Side chains at a minibinder's interface with a nematode SHSP protein

An arginine stood out on the target, a nematode SHSP domain-containing protein. It lay on a strand that paired with the binder's first strand, where it met both side chains and backbone. Every structure and outcome here reflects a computed view of the interface, not a lab result.

Target sequence: MGSGTQHENQIYKMERGQHIEVQGQSDQWDWPMQHNDGIVHVTNTDDKFEVGLEAQFFTPKEIEVKTVGDSLVIHCLHESRSDKFGEIKREINRTYKLPTDVDTKSLRSQLTPRGMLLINAGKKH

Starting binder: HERPVELSYNLVIRRDPRGNELAIIGAAVYVYNPDGSYRPYFVRIIRDSGRAARRAFRELARALARQ

Predicted complex (target, then binder):
Amino acid sequence: MGSGTQHENQIYKMERGQHIEVQGQSDQWDWPMQHNDGIVHVTNTDDKFEVGLEAQFFTPKEIEVKTVGDSLVIHCLHESRSDKFGEIKREINRTYKLPTDVDTKSLRSQLTPRGMLLINAGKKH
Amino acid sequence: HERPVELSYNLVIRRDPRGNELAIIGAAVYVYNPDGSYRPYFVRIIRDSGRAARRAFRELARALARQ
Repeated sequence: MGSGTQHENQIYKMERGQHIEVQGQSDQWDWPMQHNDGIVHVTNTDDKFEVGLEAQFFTPKEIEVKTVGDSLVIHCLHESRSDKFGEIKREINRTYKLPTDVDTKSLRSQLTPRGMLLINAGKKH
Repeated sequence: HERPVELSYNLVIRRDPRGNELAIIGAAVYVYNPDGSYRPYFVRIIRDSGRAARRAFRELARALARQ
């Protein structure tokens, strides 16, 4: 009678009654809005310009890197994917105002095996 | 001398099997120092239905681009 029923009821209720705080899923989201998530790293020296962006959910085909005027534009978008919670679609947009001393003809990009998108360029001389 | 400025957003849309949709949009402006350190200038998270969230985000992004 008094075996773990009371504890099971408490655990059971807590697990089912904790839907009010579903925001925990939002807190675990890999947003650039989260503190210290390291989504963007920027290096800008006299010799080199580089940015790094976490893009782990995207394949190279799903990533577009281009210049528009004096800006570097990065757009990541994947088709809808199914997972255990339904369908999910992600999109990332980044626009960087390039320093005027960046040699835009030297821009190159690489998606590393760990999912980091690196974009770098040299400087005008 | 010039510091890079990033205008950014992420959008995640989840649709359950019944077709209900939730969109989460985060938008930010960052100002970067030459050593790679940064500070966020503005950060906002919008949680709403997909269409309403996209509309709100477009309005926010336009306002940020005027910075």

Each variant of this 67-residue binder was made from the reference, the best design so far, and compared with it. Mutations always name binder residues, and they were carried forward only when the variant ranked higher.

I25R/G26I/G36K changed two second-strand residues that grazed target W31 and a third-strand glycine that grazed target V42. The predicted interface was less stable. No reliable pose emerged, perhaps because the added bulk and charge fitted poorly beside hydrophobic residues.

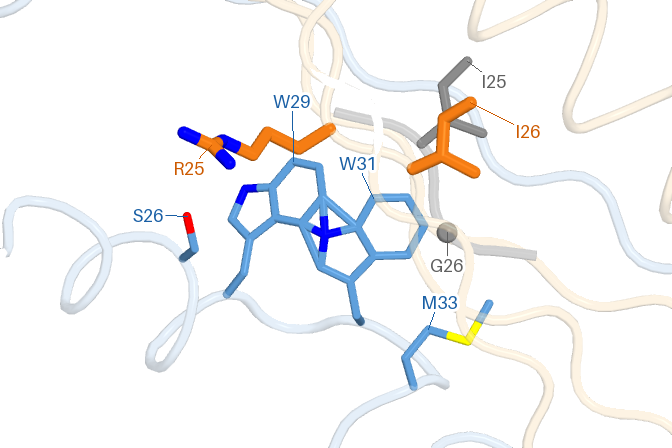
I25R/G26I is shown with old side chains gray, new ones orange, and target S26, W29, W31 and M33 blue. Only one of the repeated predictions is pictured each time, with dashes for its possible hydrogen bonds; the description keeps to bonds found in a majority of the models.

In N10S/D16T/A27E, the original asparagine lay against target W31 and P32 and hydrogen-bonded to R94, while binder D16 brushed target F85. Incorporating these mutations was predicted to reduce affinity. The pose was uncertain, but serine may have been too short to keep the asparagine's contacts.

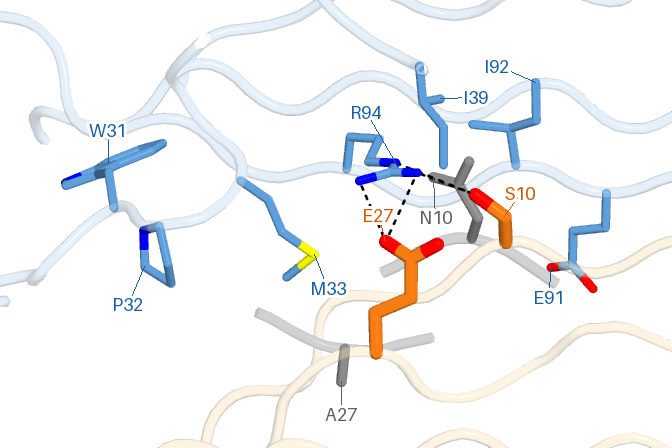
N10S/A27E is shown with target W31, P32 and R94.

V5R/R14G/R44Q removed the salt bridge from binder R14 to target D83, along with its packing against F85 and I88. The other two positions had little or no contact. My guess from the prediction was weaker binding. No dependable pose resulted, and the lost arginine contacts were a plausible cause.

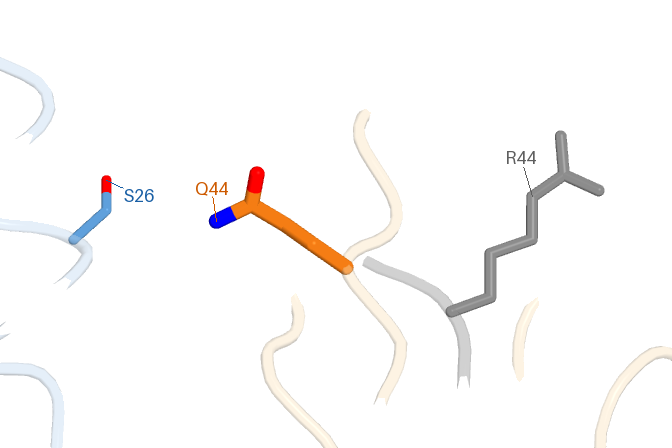
R44Q is shown with target S26.

Y9H/I13M/I24Y/I25Y altered two residues paired with the target's backbone and two beside target W31. Binder Y9 also hydrogen-bonded to target E91 and rested against E91 and N93. The modelled interface was less stable, with no clear pose. Histidine may have lacked tyrosine's reach, or the new rings may have crowded the site.

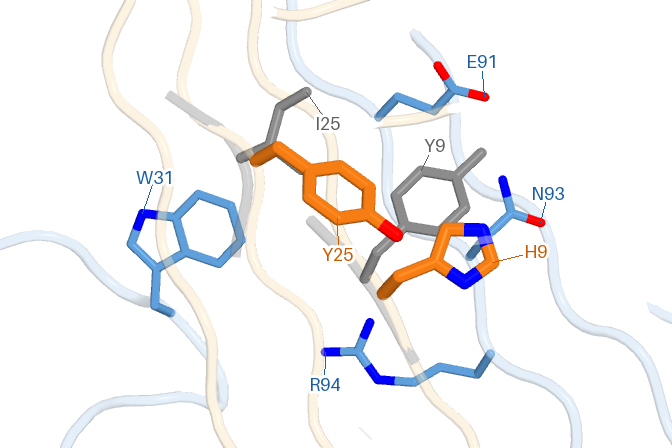
Y9H/I25Y is shown with target W31, E91 and N93.

E2D/L7R/Y32F/P34D changed two loop residues without steady contacts, a leucine skimming target N93 and T95, and a tyrosine against target V42. The combination was expected to reduce affinity. The binder could not be placed reliably, and the contacts singled out no cause.

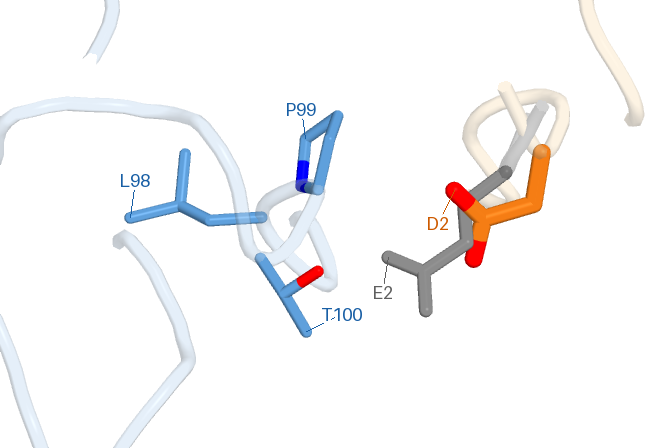
E2D is shown with target L98, P99 and T100.

S8Y/R14N/R47W replaced a serine against target R94, the arginine bridging to target D83, and an arginine with no steady partner. The prediction suggested weaker binding. The pose was unresolved, though a short, neutral asparagine could not have kept the salt bridge.

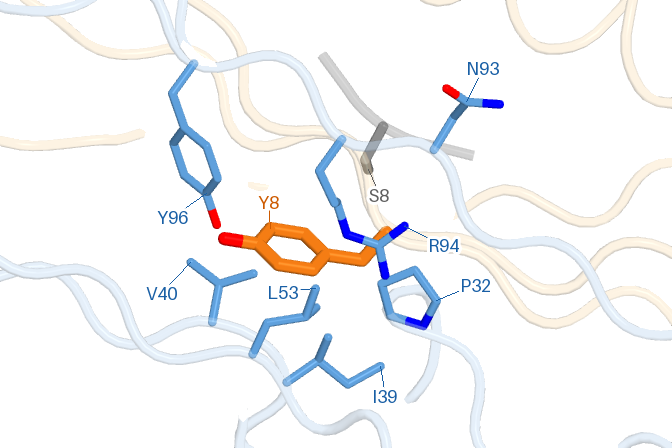
S8Y is shown with target N93, R94 and Y96.

Y9H/I25F/A27Y again replaced the tyrosine bonded to target E91, and added rings at two second-strand positions with little or no contact. The computed interface was less stable and poorly defined. Both variants carrying Y9H had fared worse, although neither isolated it.

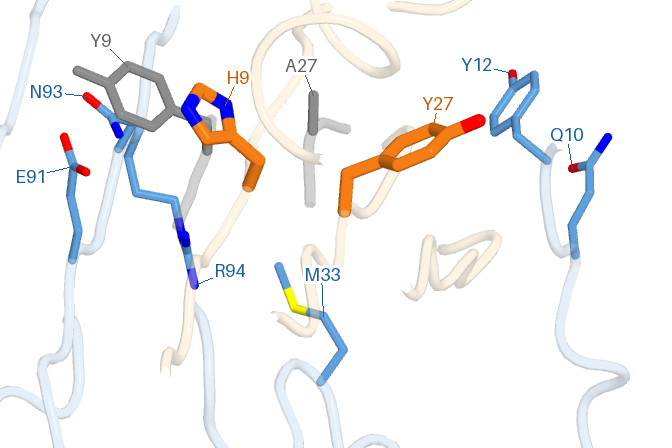
Y9H/A27Y is shown with target M33, E91 and N93.

E6I/V12L/R14F changed first-strand residues that touched target Y96, W29 and I88, as well as the bridge to D83. These mutations were predicted to lower affinity. No convincing pose formed, and extra hydrophobic surface was probably a poor substitute for the charge pair.

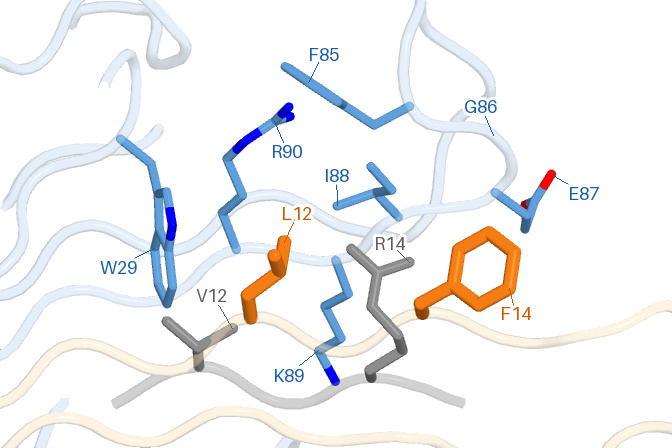
V12L/R14F is shown with target W29, F85 and I88.

S8N/G26L/L60V replaced the serine against target R94, the glycine grazing target W31, and a helix leucine without steady contact. My guess from the prediction was much stronger binding, and this variant became the reference. In a shifted pose, binder N8 stayed against target R94 and hydrogen-bonded to the T95 backbone, while binder L26 nestled against target W29 and W31.

Elsewhere, binder L7 gained a backbone hydrogen bond to target N93, and binder L11 and R54 met target E91 through packing and a salt bridge, respectively. Binder N10 and V12 lost their tryptophan contacts. Leucine plausibly covered aromatic surface that glycine could not, while asparagine secured the strand pairing, but their contributions were not separated. The earlier variant with G26I had fared worse, so either side-chain shape or the accompanying mutations presumably mattered.

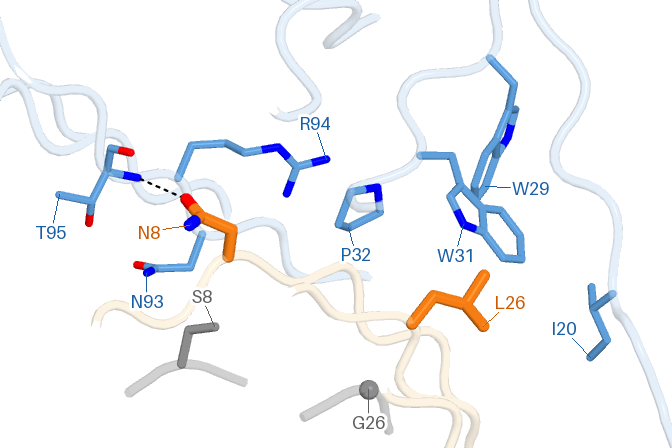
S8N/G26L is shown with target W29, W31, R94 and T95.

L7P/N8E/A27D changed the residues hydrogen-bonded to target N93 and T95, plus an alanine brushing target P32. The predicted interface was far less stable, with no trustworthy pose. Proline lacks a backbone amide hydrogen and may have disrupted the strand, while glutamate's side chain could not donate a hydrogen bond as asparagine's could.

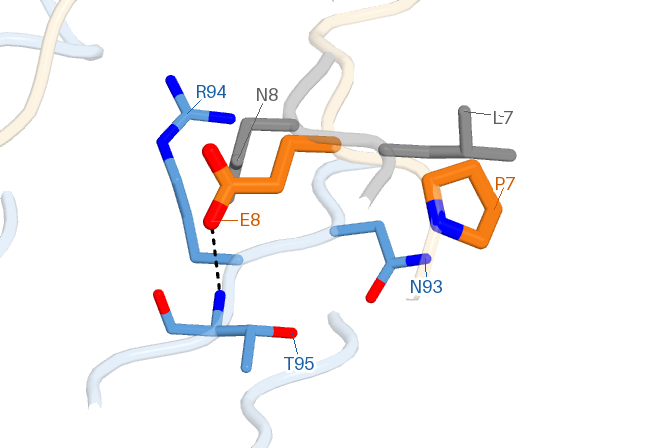
L7P/N8E is shown with target N93, R94 and T95.

In E6K/L22F/R44K, only the glutamate had a steady partner, now target T95. Incorporating the set was predicted to leave affinity about the same. The pose moved, ending a close like-charge approach between binder R14 and target R90. Binder K6 still rested on target T95, suggesting that this contact tolerated either charge.

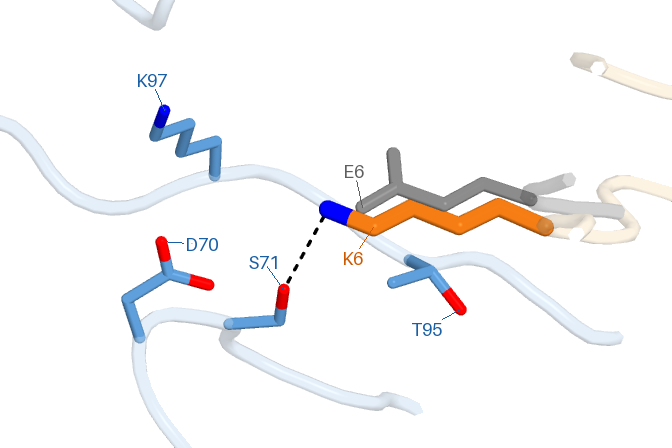
E6K is shown with target D70, T95 and K97.

N10D/I13V/A28T/R47L altered an asparagine bonded to target R94, an isoleucine paired with the target K89 backbone, an alanine against target P32, and an unengaged arginine. The prediction pointed to weaker binding. In the shifted pose, binder D10 formed a salt bridge with target R94, and binder V13 kept the pairing. Binder T28 lost its contact, while L47 grazed target R16 and G17. The lost packing may have outweighed any gain from the bridge.

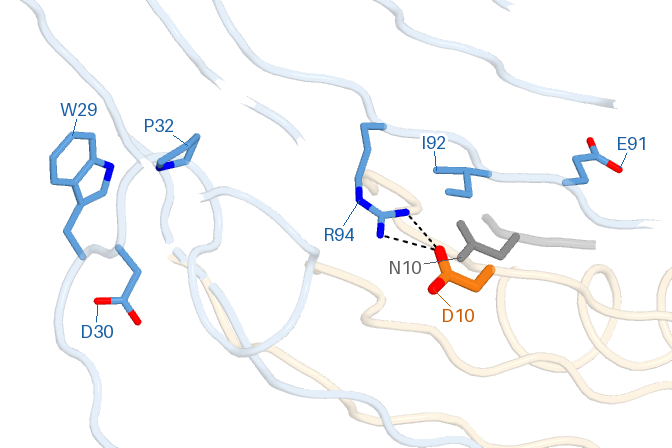
N10D is shown with target P32, I92 and R94.

E6I/R14Q/Y41W/V43I replaced the glutamate on target T95, the arginine on target D83 and I88, and two third-strand residues without steady contacts. The modelled interface was much less stable. Its geometry was uncertain, but suspicion again fell on the missing salt bridge.

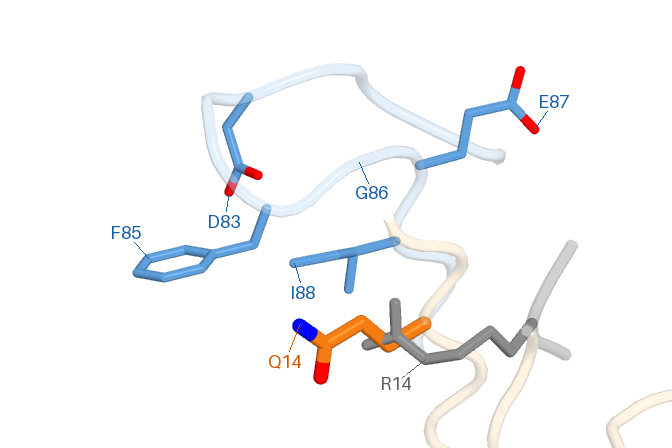
R14Q is shown with target D83, F85 and I88.

E6T/I13V/P17E/G50E changed residues touching target T95, K89 and G86, respectively, and a helix glycine with no steady partner. The combination was predicted to boost affinity, and it became the reference. As the pose adjusted, binder T6 and V13 kept their predecessors' contacts and E17 lost its own. Binder E50 lay against target K89 and formed a salt bridge with it. That pair was the likeliest benefit, although it was never tested alone and binder R54 now sat close to the same positive lysine.

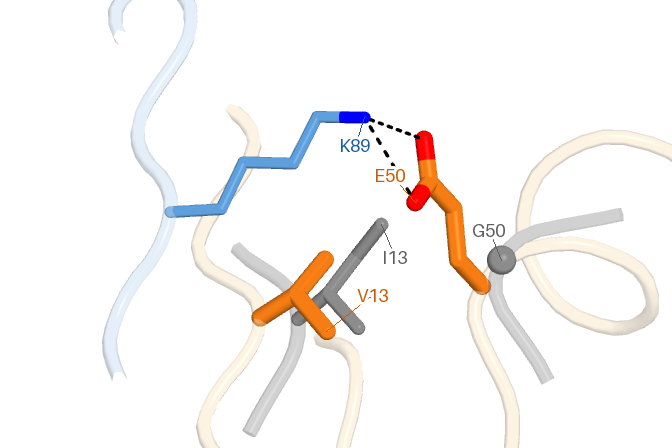
I13V/G50E is shown with target K89.

In N10D/A28T/R39K/Y41W, only the asparagine had a steady contact, its hydrogen bond to target R94. My guess from the prediction was essentially unchanged binding. The pose shifted, with binder D10 bridging to target R94 and binder T28 brushing target Q34. The cost of stripping water from a charge may have cancelled the bridge's benefit.

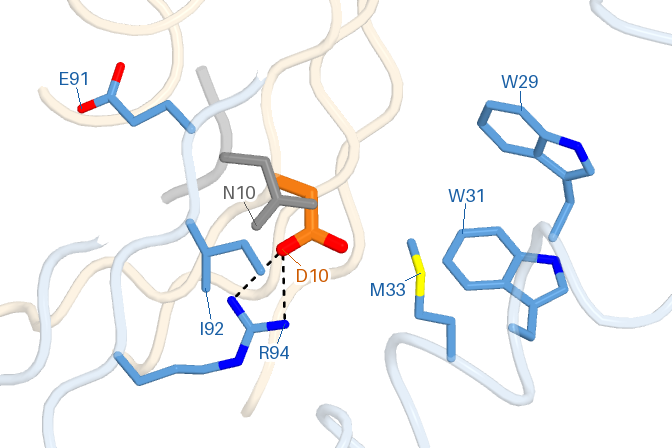
N10D is shown with target W29, W31 and R94.

R14A/A27L/R39H/R54A removed the arginines bridging to target D83 and E91 and changed two unengaged positions. The computed interface was far less stable, and no pose was dependable. Losing both bridges probably outweighed any relief of repulsion near target K89.

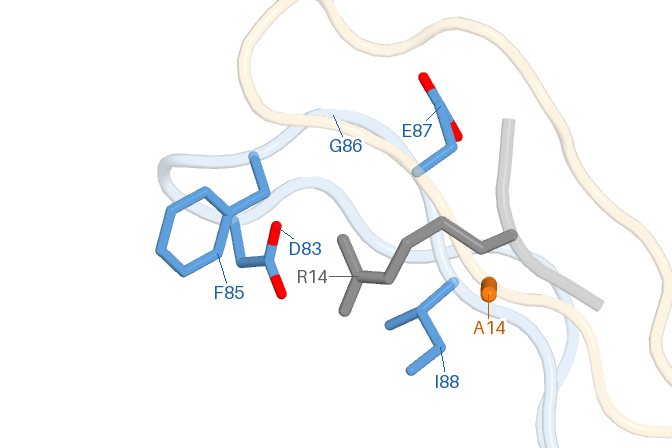
R14A is shown with target D83, F85 and I88.

N8Y/L11Y/P40T/Q67I replaced the asparagine on target R94 and T95, the leucine on target E91, and two residues without steady contacts. These mutations were expected to reduce affinity sharply. The binder's placement was unclear, but two bulky rings may have crowded the paired strands.

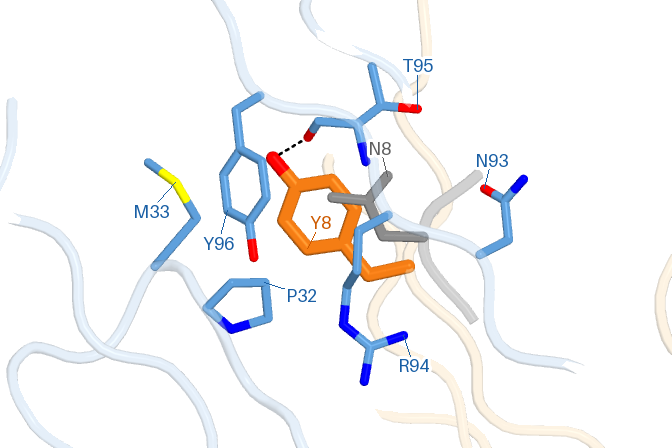
N8Y is shown with target N93, R94 and T95.

N10D/A28T/R39K/F42P changed the asparagine bonded to target R94, two unengaged residues, and a phenylalanine against target W29. The prediction left binding about unchanged. In a shifted pose, binder D10 again bridged to target R94, while binder T28 and P42 grazed target Q34. The phenylalanine's contact therefore seemed dispensable in this setting.

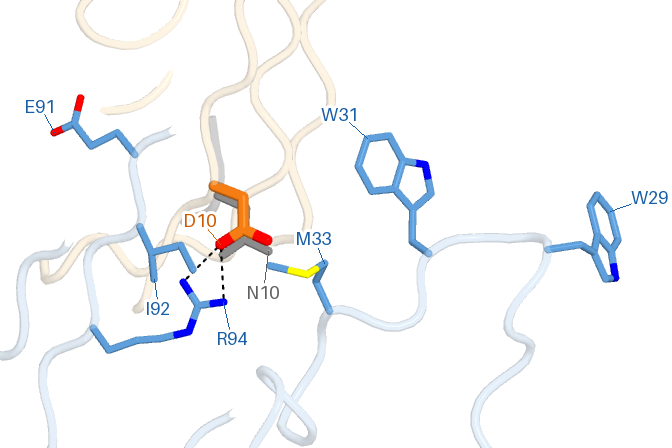
N10D is shown with target W29, M33 and R94.

The best design overall combined S8N/G26L/L60V with E6T/I13V/P17E/G50E. It ranked far above the start, and its interface was predicted with confidence.

Final binder: HERPVTLNYNLVVRRDERGNELAIILAAVYVYNPDGSYRPYFVRIIRDSERAARRAFREVARALARQ

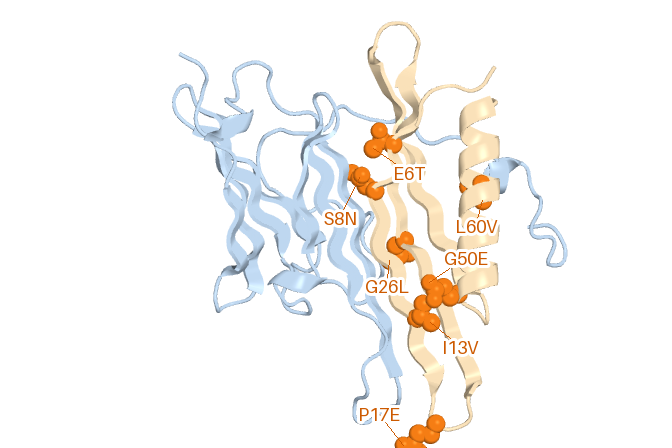
The final complex is shown with the target pale blue, the binder pale orange, and side chains that differ from the start as orange spheres.

The predictions favored a binder whose first strand paired, through the backbone at positions 9, 11, 13 and 15, with target N93, E91, K89 and E87. Along that strand they favored asparagine at 8 to reach the target T95 backbone, tyrosine at 9 and leucine at 11 against target E91, and valine at 12 against target I88. Position 10 could meet target R94 with asparagine or aspartate, with no evident gain from the charge. Arginine at 14 suited target D83, and every variant that replaced it fared worse, though always alongside other mutations.

Beyond the strand, the favored helix offered glutamate at 50 to target K89 and arginine at 54 to target E91. Leucine at 26 arrived with the largest gain, although its tryptophan contacts were not among those of the final pose. As far as grouped mutations could show, the predictions argued against proline in the pairing strand, bulky rings at 8 and 11, histidine at 9, and giving up the arginine at 14.